# Edits to a minibinder against a DUF4936 family protein

The target was a DUF4936 family protein from Bacillales.

Target sequence: MLTVFIEYKLDTEKRSHALRLLTSMAGRMEAMGAHQYRLMEGLDQPGLFVETFEVETVQIYEEIKANRLADQDFCDCISGGAAKLHVWAFRPA

Starting binder sequence: NTEEEFERLFAELVELYGLEFKAAIEYARTGSPEAARLIEEYRERIAAVEQQLLEVIAEMDREAQ

The predicted pose of the binder on its target:
């Protein structure tokens, strides 16, 4: 089981559009094999978001990463675009 | 207005994710059946708020036409 983190800062002017897209993100990620999806916004940094979930395999992680980086509608809401969508996976220590 | 309602519901959604996370930590620490029940309860409430958000989004889209 791997833990995935997705971190980005939204462009202030595109916040409303991004939040509408995020309303369905849990279902999208779970359909791709994510478990226990969580969404968090930075306490002292409005617009900074972290999504976290668990996946069973590296292949599922890589498919989700590629899907998120290719999601132009969502990435256009990120300050700095897709290059600033940070995606990591971690093994249990 | 509908945008204000959207922002209110989305803030509630994020708060529920935080409550579920806290319950998940307690379950990991103790194995408590109470913590397991809270996890399931919060997940059900999250799903309900997501449905309300989808309805508000649909209303906002109608108002923009």
């Amino acid at each position: 089981m791997l833990t995935v983190f997705i971190e980005y800062k939204l462009d202030t002017e595109k916040r409303s559009h991004a939040l509408r897209l995020l309303t369905s993100m849990a279902g999208r990620m779970e359909a791709m094999g994510a478990h226990q999806y969580r969404l968090m916004e930075g306490l002292d940094q409005p617009g900074l978001f972290v999504e976290t979930f668990e996946v069973e395999t590296v292949q599922i992680y890589e498919e989700i990463k590629a899907n998120r980086l290719a999601d132009q509608d969502f990435c256009d809401c990120i300050s700095g675009g897709a290059a600033k969508l940070h995606v990591w996976a971690f093994r249990p220590a | 207005n509908t945008e204000e309602e959207f922002e209110r519901l989305f803030a509630e959604l994020v708060e529920l994710y935080g409550l579920e996370f806290k319950a998940a930590i307690e379950y990991a620490r103790t194995g408590s059946p109470e913590a397991a029940r809270l996890i399931e309860e919060y997940r059900e409430r999250i799903a309900a708020v997501e449905q309300q958000l989808l309805e508000v989004i649909a209303e906002m889209d109608r108002e923009a036409q």

All structures, and all effects of edits on binding, were computed rather than measured.

## Round 1: Y17F

Y17F removed the hydroxyl from Tyr17, which sat in the binder's first helix against target Tyr37, Arg38 and Leu39. The variant scored below the starting design and was dropped. It could not be placed reliably on the target, so the hydroxyl's apparent value went unexplained.

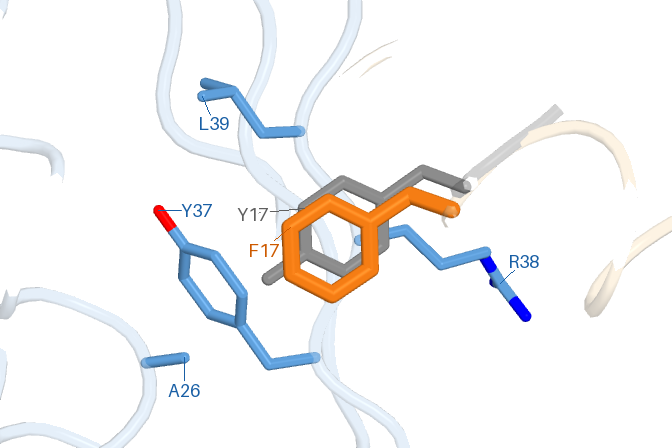
Y17F beside target Ala26, Tyr37, Arg38 and Leu39, with the old side chain gray, the new one orange and target residues blue. Throughout, dashed lines are the polar contacts of just the one model drawn; the discussion ignores those that don't recur across predictions.

## Round 2: F21E and R43L

F21E replaced a first-helix ring resting on target Arg38, and R43L removed a second-helix positive charge near that same arginine. Predicted affinity fell, and neither edit was kept. The binding position became uncertain. Lost nonpolar contact may have outweighed the better charge match, although the edits were not separated.

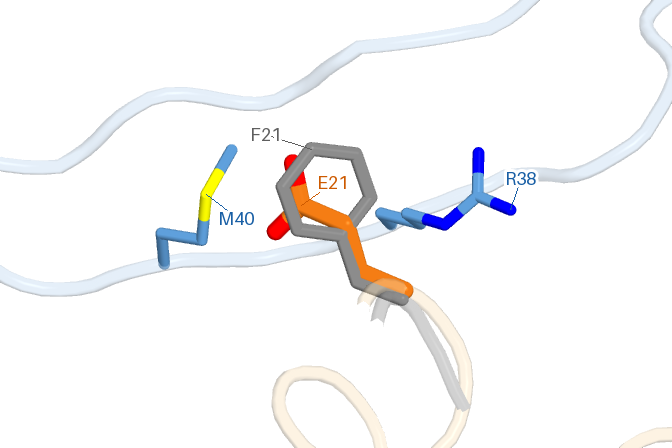
F21E, overlaid on the earlier pose, with target Arg38 and Met40.

## Round 3: L54S

Leu54, in the binder's second helix, lay against target Thr23 until L54S made it small and polar. This variant was inferior by the score and was discarded. No dependable complex emerged, but serine was probably too short to cover the threonine's methyl group.

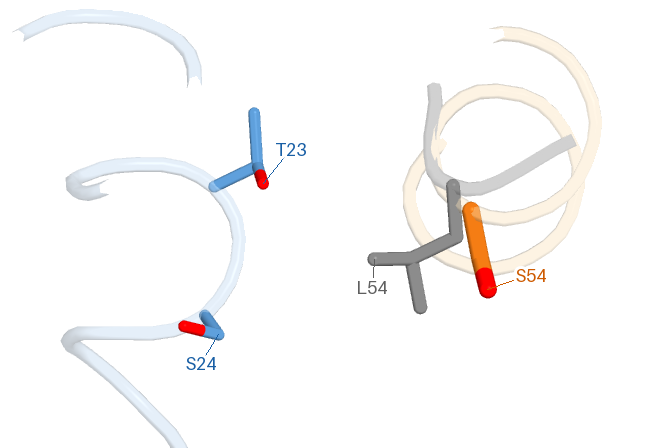
L54S near target Thr23 and Ser24.

## Round 4: L53Y

L53Y put an aromatic ring in place of binder Leu53, which also touched target Thr23. The edit was predicted to weaken binding and was not retained. Its contacts could not be assigned; tyrosine may have been too bulky to fit against the target helix.

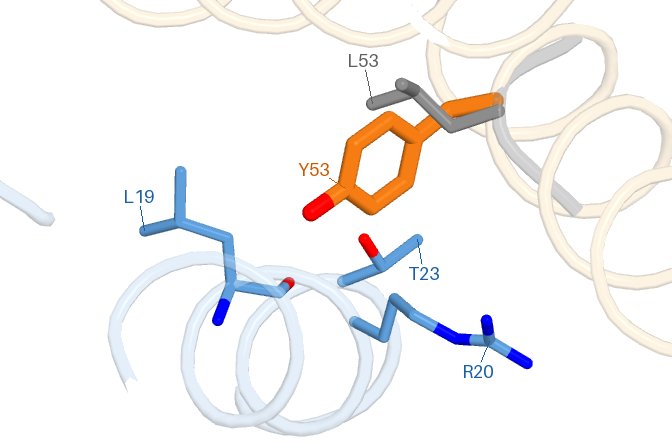
L53Y, superimposed on the earlier pose, with target Leu19, Arg20 and Thr23.

## Round 5: E7D, F21L and I57P

E7D shortened a glutamate that grazed target Arg15, Ser16 and Leu19, F21L replaced the ring on target Arg38, and I57P replaced an isoleucine contacting target Arg20 and Thr23. The combination scored below the starting design, which remained the best so far. The modelled arrangement was unreliable. Proline lacks a backbone amide hydrogen and may have disrupted the second helix, though its effect was not isolated.

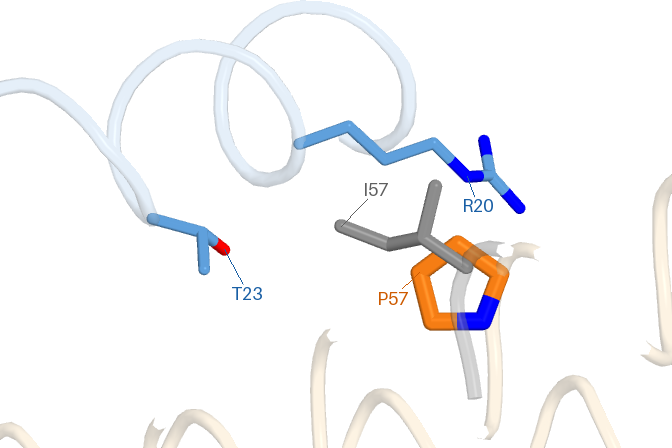
I57P beside target Arg20 and Thr23.

## Round 6: F10N

F10N substituted a small amide for the first-helix ring nestled among target Leu19, Leu22 and Leu39. It was expected to reduce affinity and was set aside. The variant had no clear placement, plausibly because asparagine made a poor partner for hydrophobic leucines.

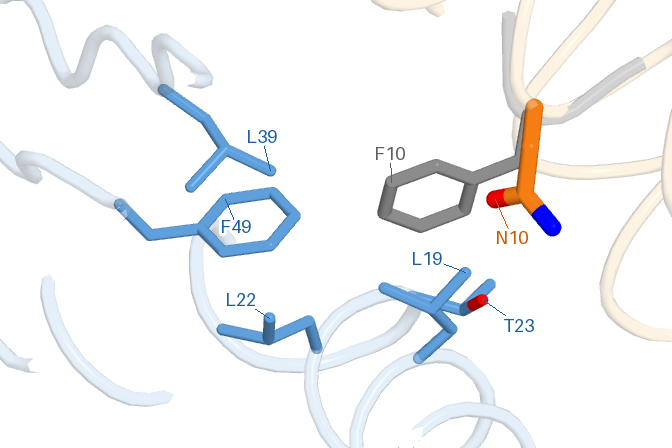
F10N, overlaid on the earlier pose, with target Leu19, Leu22, Thr23, Leu39 and Phe49.

## Round 7: F21L and A24S

F21L and A24S altered successive turns of the binder's first helix, where Phe21 leaned on target Arg38 and Ala24 only brushed it. Predicted affinity rose, and both edits were carried forward. Leu21 maintained the contact, while Ser24 formed a hydrogen bond to the arginine. The pair probably suited both its aliphatic stem and its polar tip, but neither edit could be credited alone.

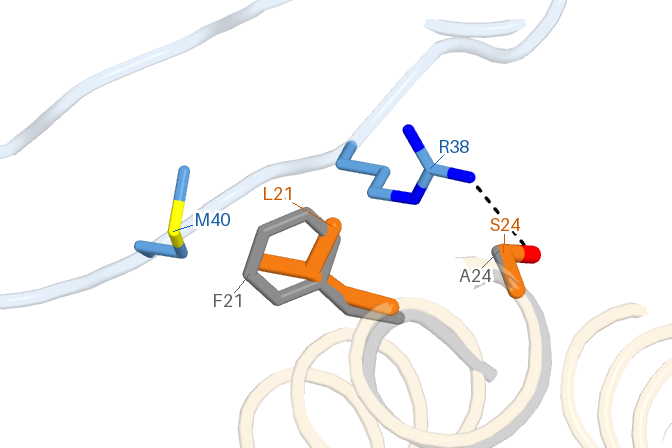
F21L and A24S with target Arg38 and Met40.

## Round 8: F10I and L54H

F10I removed the ring contacting target Leu19, Leu22 and Leu39, and L54H replaced a leucine on target Thr23. The variant scored far below the best design so far and was dropped. No trustworthy pose was found. Isoleucine's shorter reach, histidine's polarity or both may have spoiled the nonpolar packing.

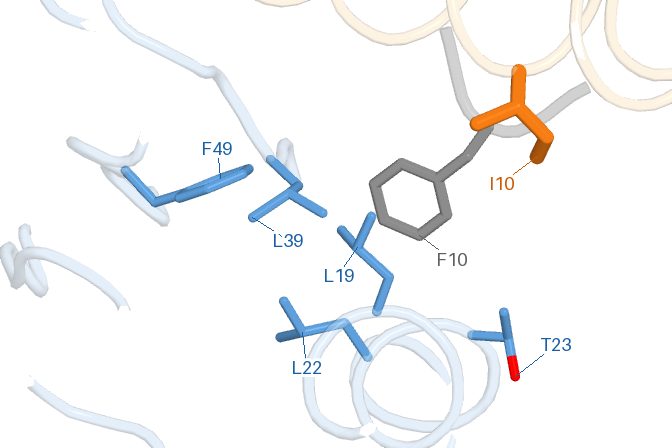
F10I among target Leu19, Leu22, Thr23, Leu39 and Phe49.

## Round 9: E50Q

E50Q neutralized a second-helix glutamate in marginal contact with target Thr23 and Ala26. The result was superior by the score and became the best design so far. Gln50 touched the same residues just as lightly, so contacts did not explain the gain. A neutral amide may have been easier to accommodate beside these uncharged residues.

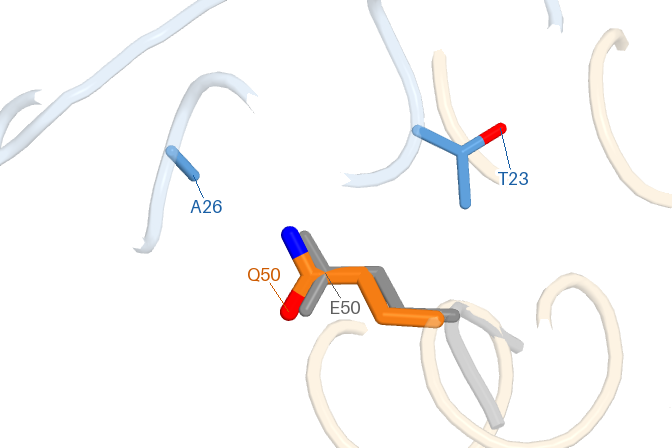
E50Q next to target Thr23 and Ala26.

## Round 10: K22G, Y27H and I39V

K22G and Y27H in the binder's first helix, and I39V in its second, changed residues with no consistent target contact. Together they were predicted to strengthen binding, and all were kept. The new residues also lacked steady contacts, leaving both the cause and the responsible edit unknown.

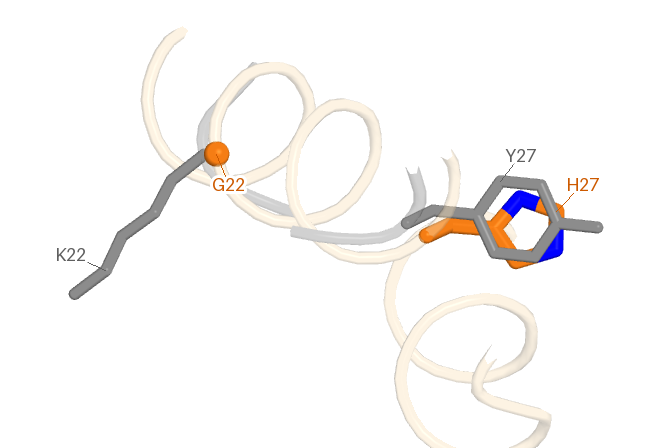
K22G and Y27H, with no target residue near enough to be drawn.

## Round 11: Y17F

Y17F was applied to the updated binder, whose Tyr17 still lay along target Tyr37, Arg38 and Leu39. Predicted affinity fell sharply, and tyrosine stayed. Phe17 touched the same residues, so the contacts offered no explanation. Together with round 1, the result implied that the hydroxyl contributed something the ring alone could not.

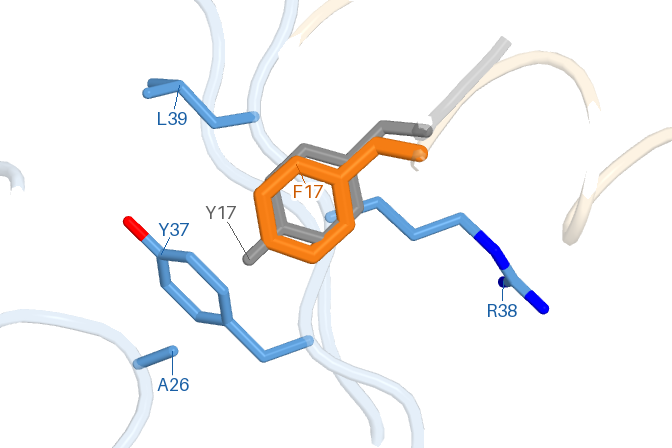
Y17F with target Ala26, Tyr37, Arg38 and Leu39.

## Round 12: L13Y

L13Y enlarged a first-helix leucine that had no persistent contact with the target. The variant scored far above the best design so far and replaced it. Tyr13 reached target Leu39, and binder Gln50 gained a hydrogen bond to the backbone of target Thr23. The longer side chain likely extended the hydrophobic contact around binder Phe10 and may have helped seat the second helix.

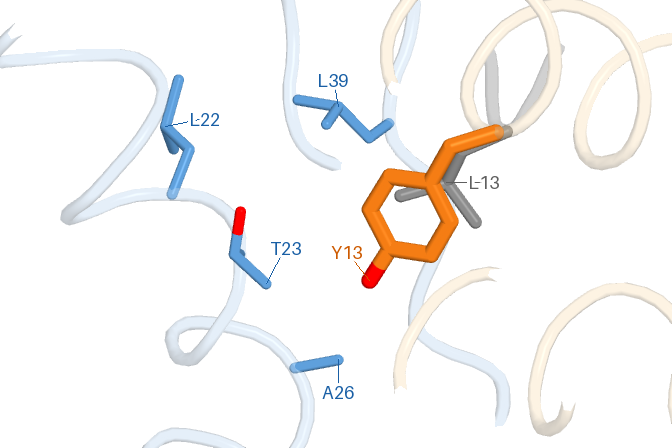
L13Y facing target Leu22, Thr23, Ala26 and Leu39.

## Round 13: F10Q

F10Q placed a polar side chain where binder Phe10 met target Leu19, Leu22 and Leu39. The edit was expected to reduce affinity greatly and was discarded. As with asparagine, the binder's placement became doubtful, again suggesting that an amide could not replace a broad nonpolar ring.

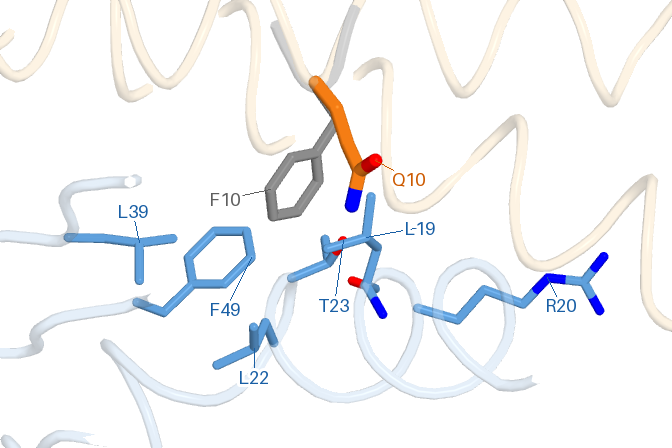
F10Q, superimposed on the earlier pose, with target Leu19, Arg20, Leu22, Thr23, Leu39 and Phe49.

## Round 14: M60D

M60D introduced a negative charge in the second helix, where binder Met60 rested against target Arg20. Predicted affinity was essentially unchanged, and methionine was retained. Asp60 formed a salt bridge with that arginine, and binder Glu7 formed another with target Arg15. Lost packing and the cost of stripping water from the charges may have offset these ion pairs.

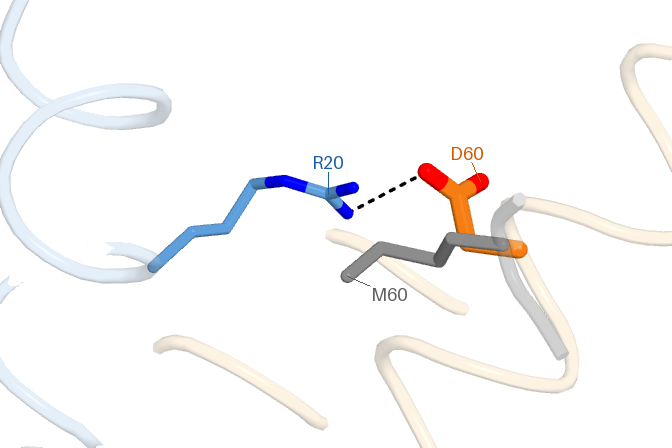
M60D beside target Arg20.

## Round 15: Y13L and V39I

Y13L and V39I restored two original binder residues; Tyr13 had touched target Leu39, whereas binder Val39 had no regular target partner. The variant was far inferior by the score and was not kept. Leu13 made no steady contact, binder Gln50 lost its hydrogen bond, and binder Met60 no longer met target Arg20. This largely mirrored round 12, pointing to position 13, although V39I may have contributed.

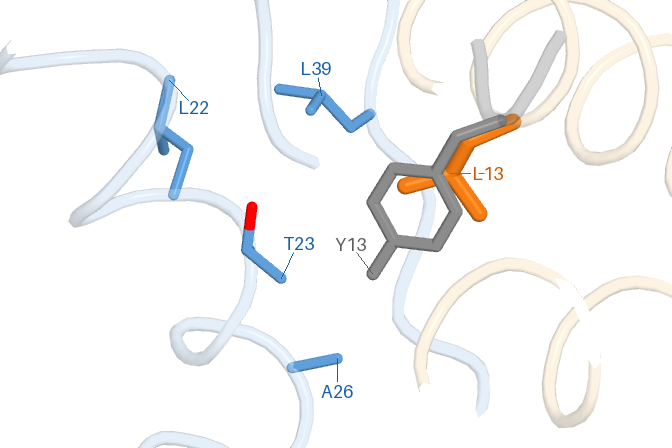
Y13L with target Leu22, Thr23, Ala26 and Leu39.

## Round 16: F6I, E20D and L53A

F6I replaced a first-helix ring on target Leu19 and Arg20, E20D shortened a glutamate salt-bridged to target Arg38, and L53A trimmed a leucine on target Thr23. The set was predicted to weaken binding substantially and was dropped. New contacts could not be established. Shrinking all three side chains probably left gaps, but their separate effects were unknown.

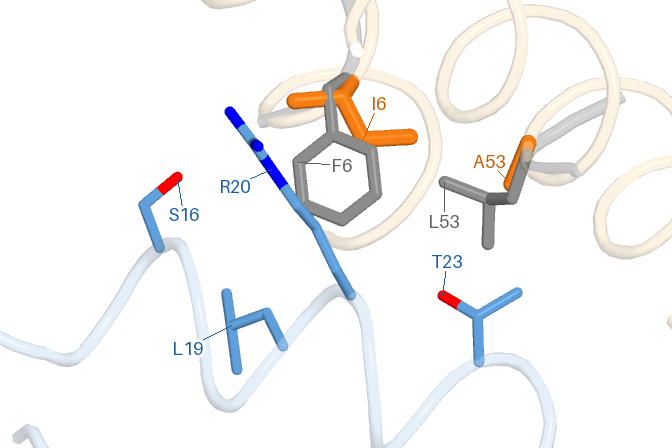
F6I and L53A, overlaid on the earlier pose, with target Ser16, Leu19, Arg20 and Thr23.

## Round 17: L21Q, R43Y and Q50Y

L21Q replaced the leucine against target Arg38, R43Y removed the positive charge near it, and Q50Y replaced the amide bonded to the backbone of target Thr23. Predicted affinity fell steeply, and none was adopted. The complex was too uncertain to interpret, though lost packing or hydrogen bonding could have outweighed any relief of charge repulsion.

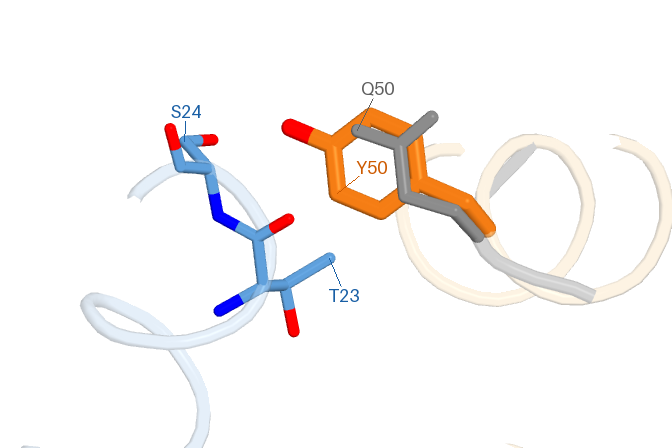
Q50Y, superimposed on the earlier pose, with target Thr23 and Ser24.

## Round 18: F10W

F10W enlarged the binder ring lying against target Leu19, Leu22 and Leu39. It scored below the best design so far, so phenylalanine remained. Trp10 still touched these leucines, but binder Val14 lost contact with target Met40. The bigger ring may have suited the patch chemically while displacing the next helical turn.

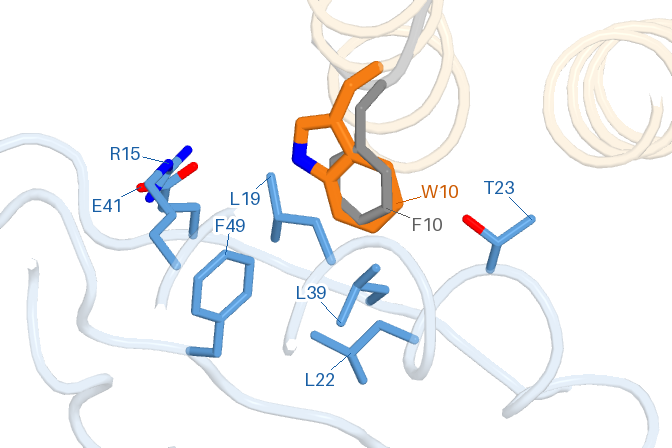
F10W with target Arg15, Leu19, Leu22, Thr23, Leu39, Glu41 and Phe49.

## Round 19: Y13W, Y17W and L21A

Y13W enlarged the ring on target Leu39, Y17W enlarged the ring along target Tyr37, Arg38 and Leu39, and L21A shortened the leucine on target Arg38. The variant was markedly inferior by the score and was discarded. Trp13 shifted to target Leu22 and Thr23, Trp17 retained only Tyr37 and Arg38, and Ala21 still touched Arg38. The departure of both rings from target Leu39 was a plausible cause, though no edit was isolated.

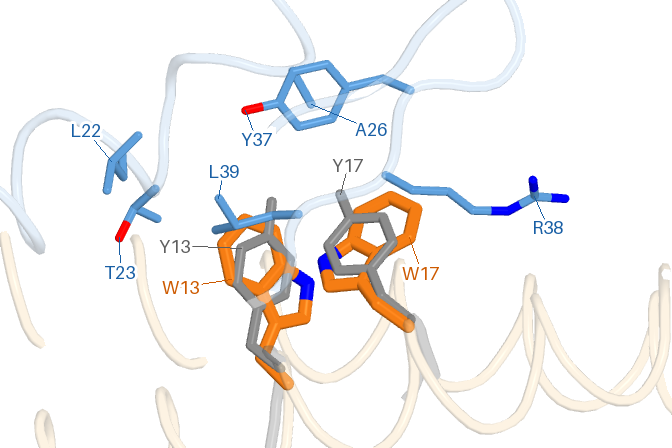
Y13W and Y17W with target Leu22, Thr23, Ala26, Tyr37, Arg38 and Leu39.

## The final design

The best design overall came from round 12 and scored far above the start, with a confidently modelled interface. It carried L13Y, F21L, K22G, A24S, Y27H, I39V and E50Q.

Final binder sequence: NTEEEFERLFAEYVELYGLELGASIEHARTGSPEAARLVEEYRERIAAVQQQLLEVIAEMDREAQ

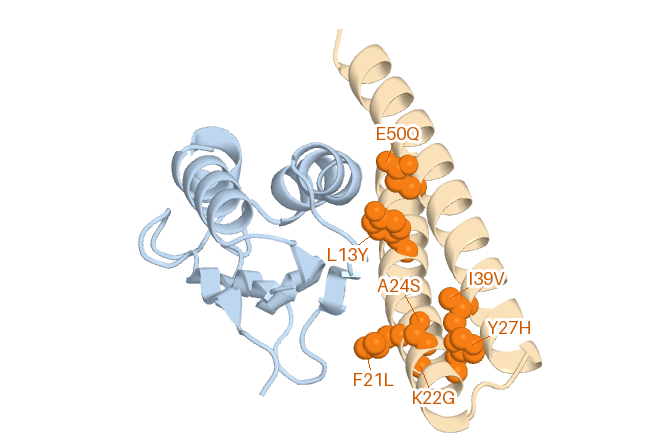
The whole final complex, with the target pale blue, the binder pale orange and side chains that differ from the start as orange spheres.

## What the predictions favored

The predictions favored aromatic residues from the binder's first helix over the target's hydrophobic patch: Phe6 on Leu19 and Arg20, Phe10 on Leu19, Leu22 and Leu39, Tyr13 on Leu39, and Tyr17 along the strand edge from Tyr37 to Leu39. Binder Val14 extended this surface to target Met40. Phenylalanine was preferred to amides or tryptophan at position 10, and tyrosine to leucine at 13 and to phenylalanine at 17.

Around target Arg38, the favored binder combined a salt bridge from Glu20, nonpolar contact from Leu21 and a hydrogen bond from Ser24. Binder Arg43 remained nearby despite its like charge, but its removal was never tested alone. On the second helix, nonpolar Leu53, Leu54, Ile57 and Met60 covered target Thr23 and Arg20, while neutral Gln50 bonded to the target backbone. Position 60 accepted aspartate about equally well.

The predictions argued against polar residues at binder positions 10 and 54, tyrosine at 53, and removing the hydroxyl at 17. Less certainly, because the edits came in groups, they also disfavored proline in the second helix, shortening several contact residues together, and tryptophans at 13 and 17 that gave up contact with target Leu39.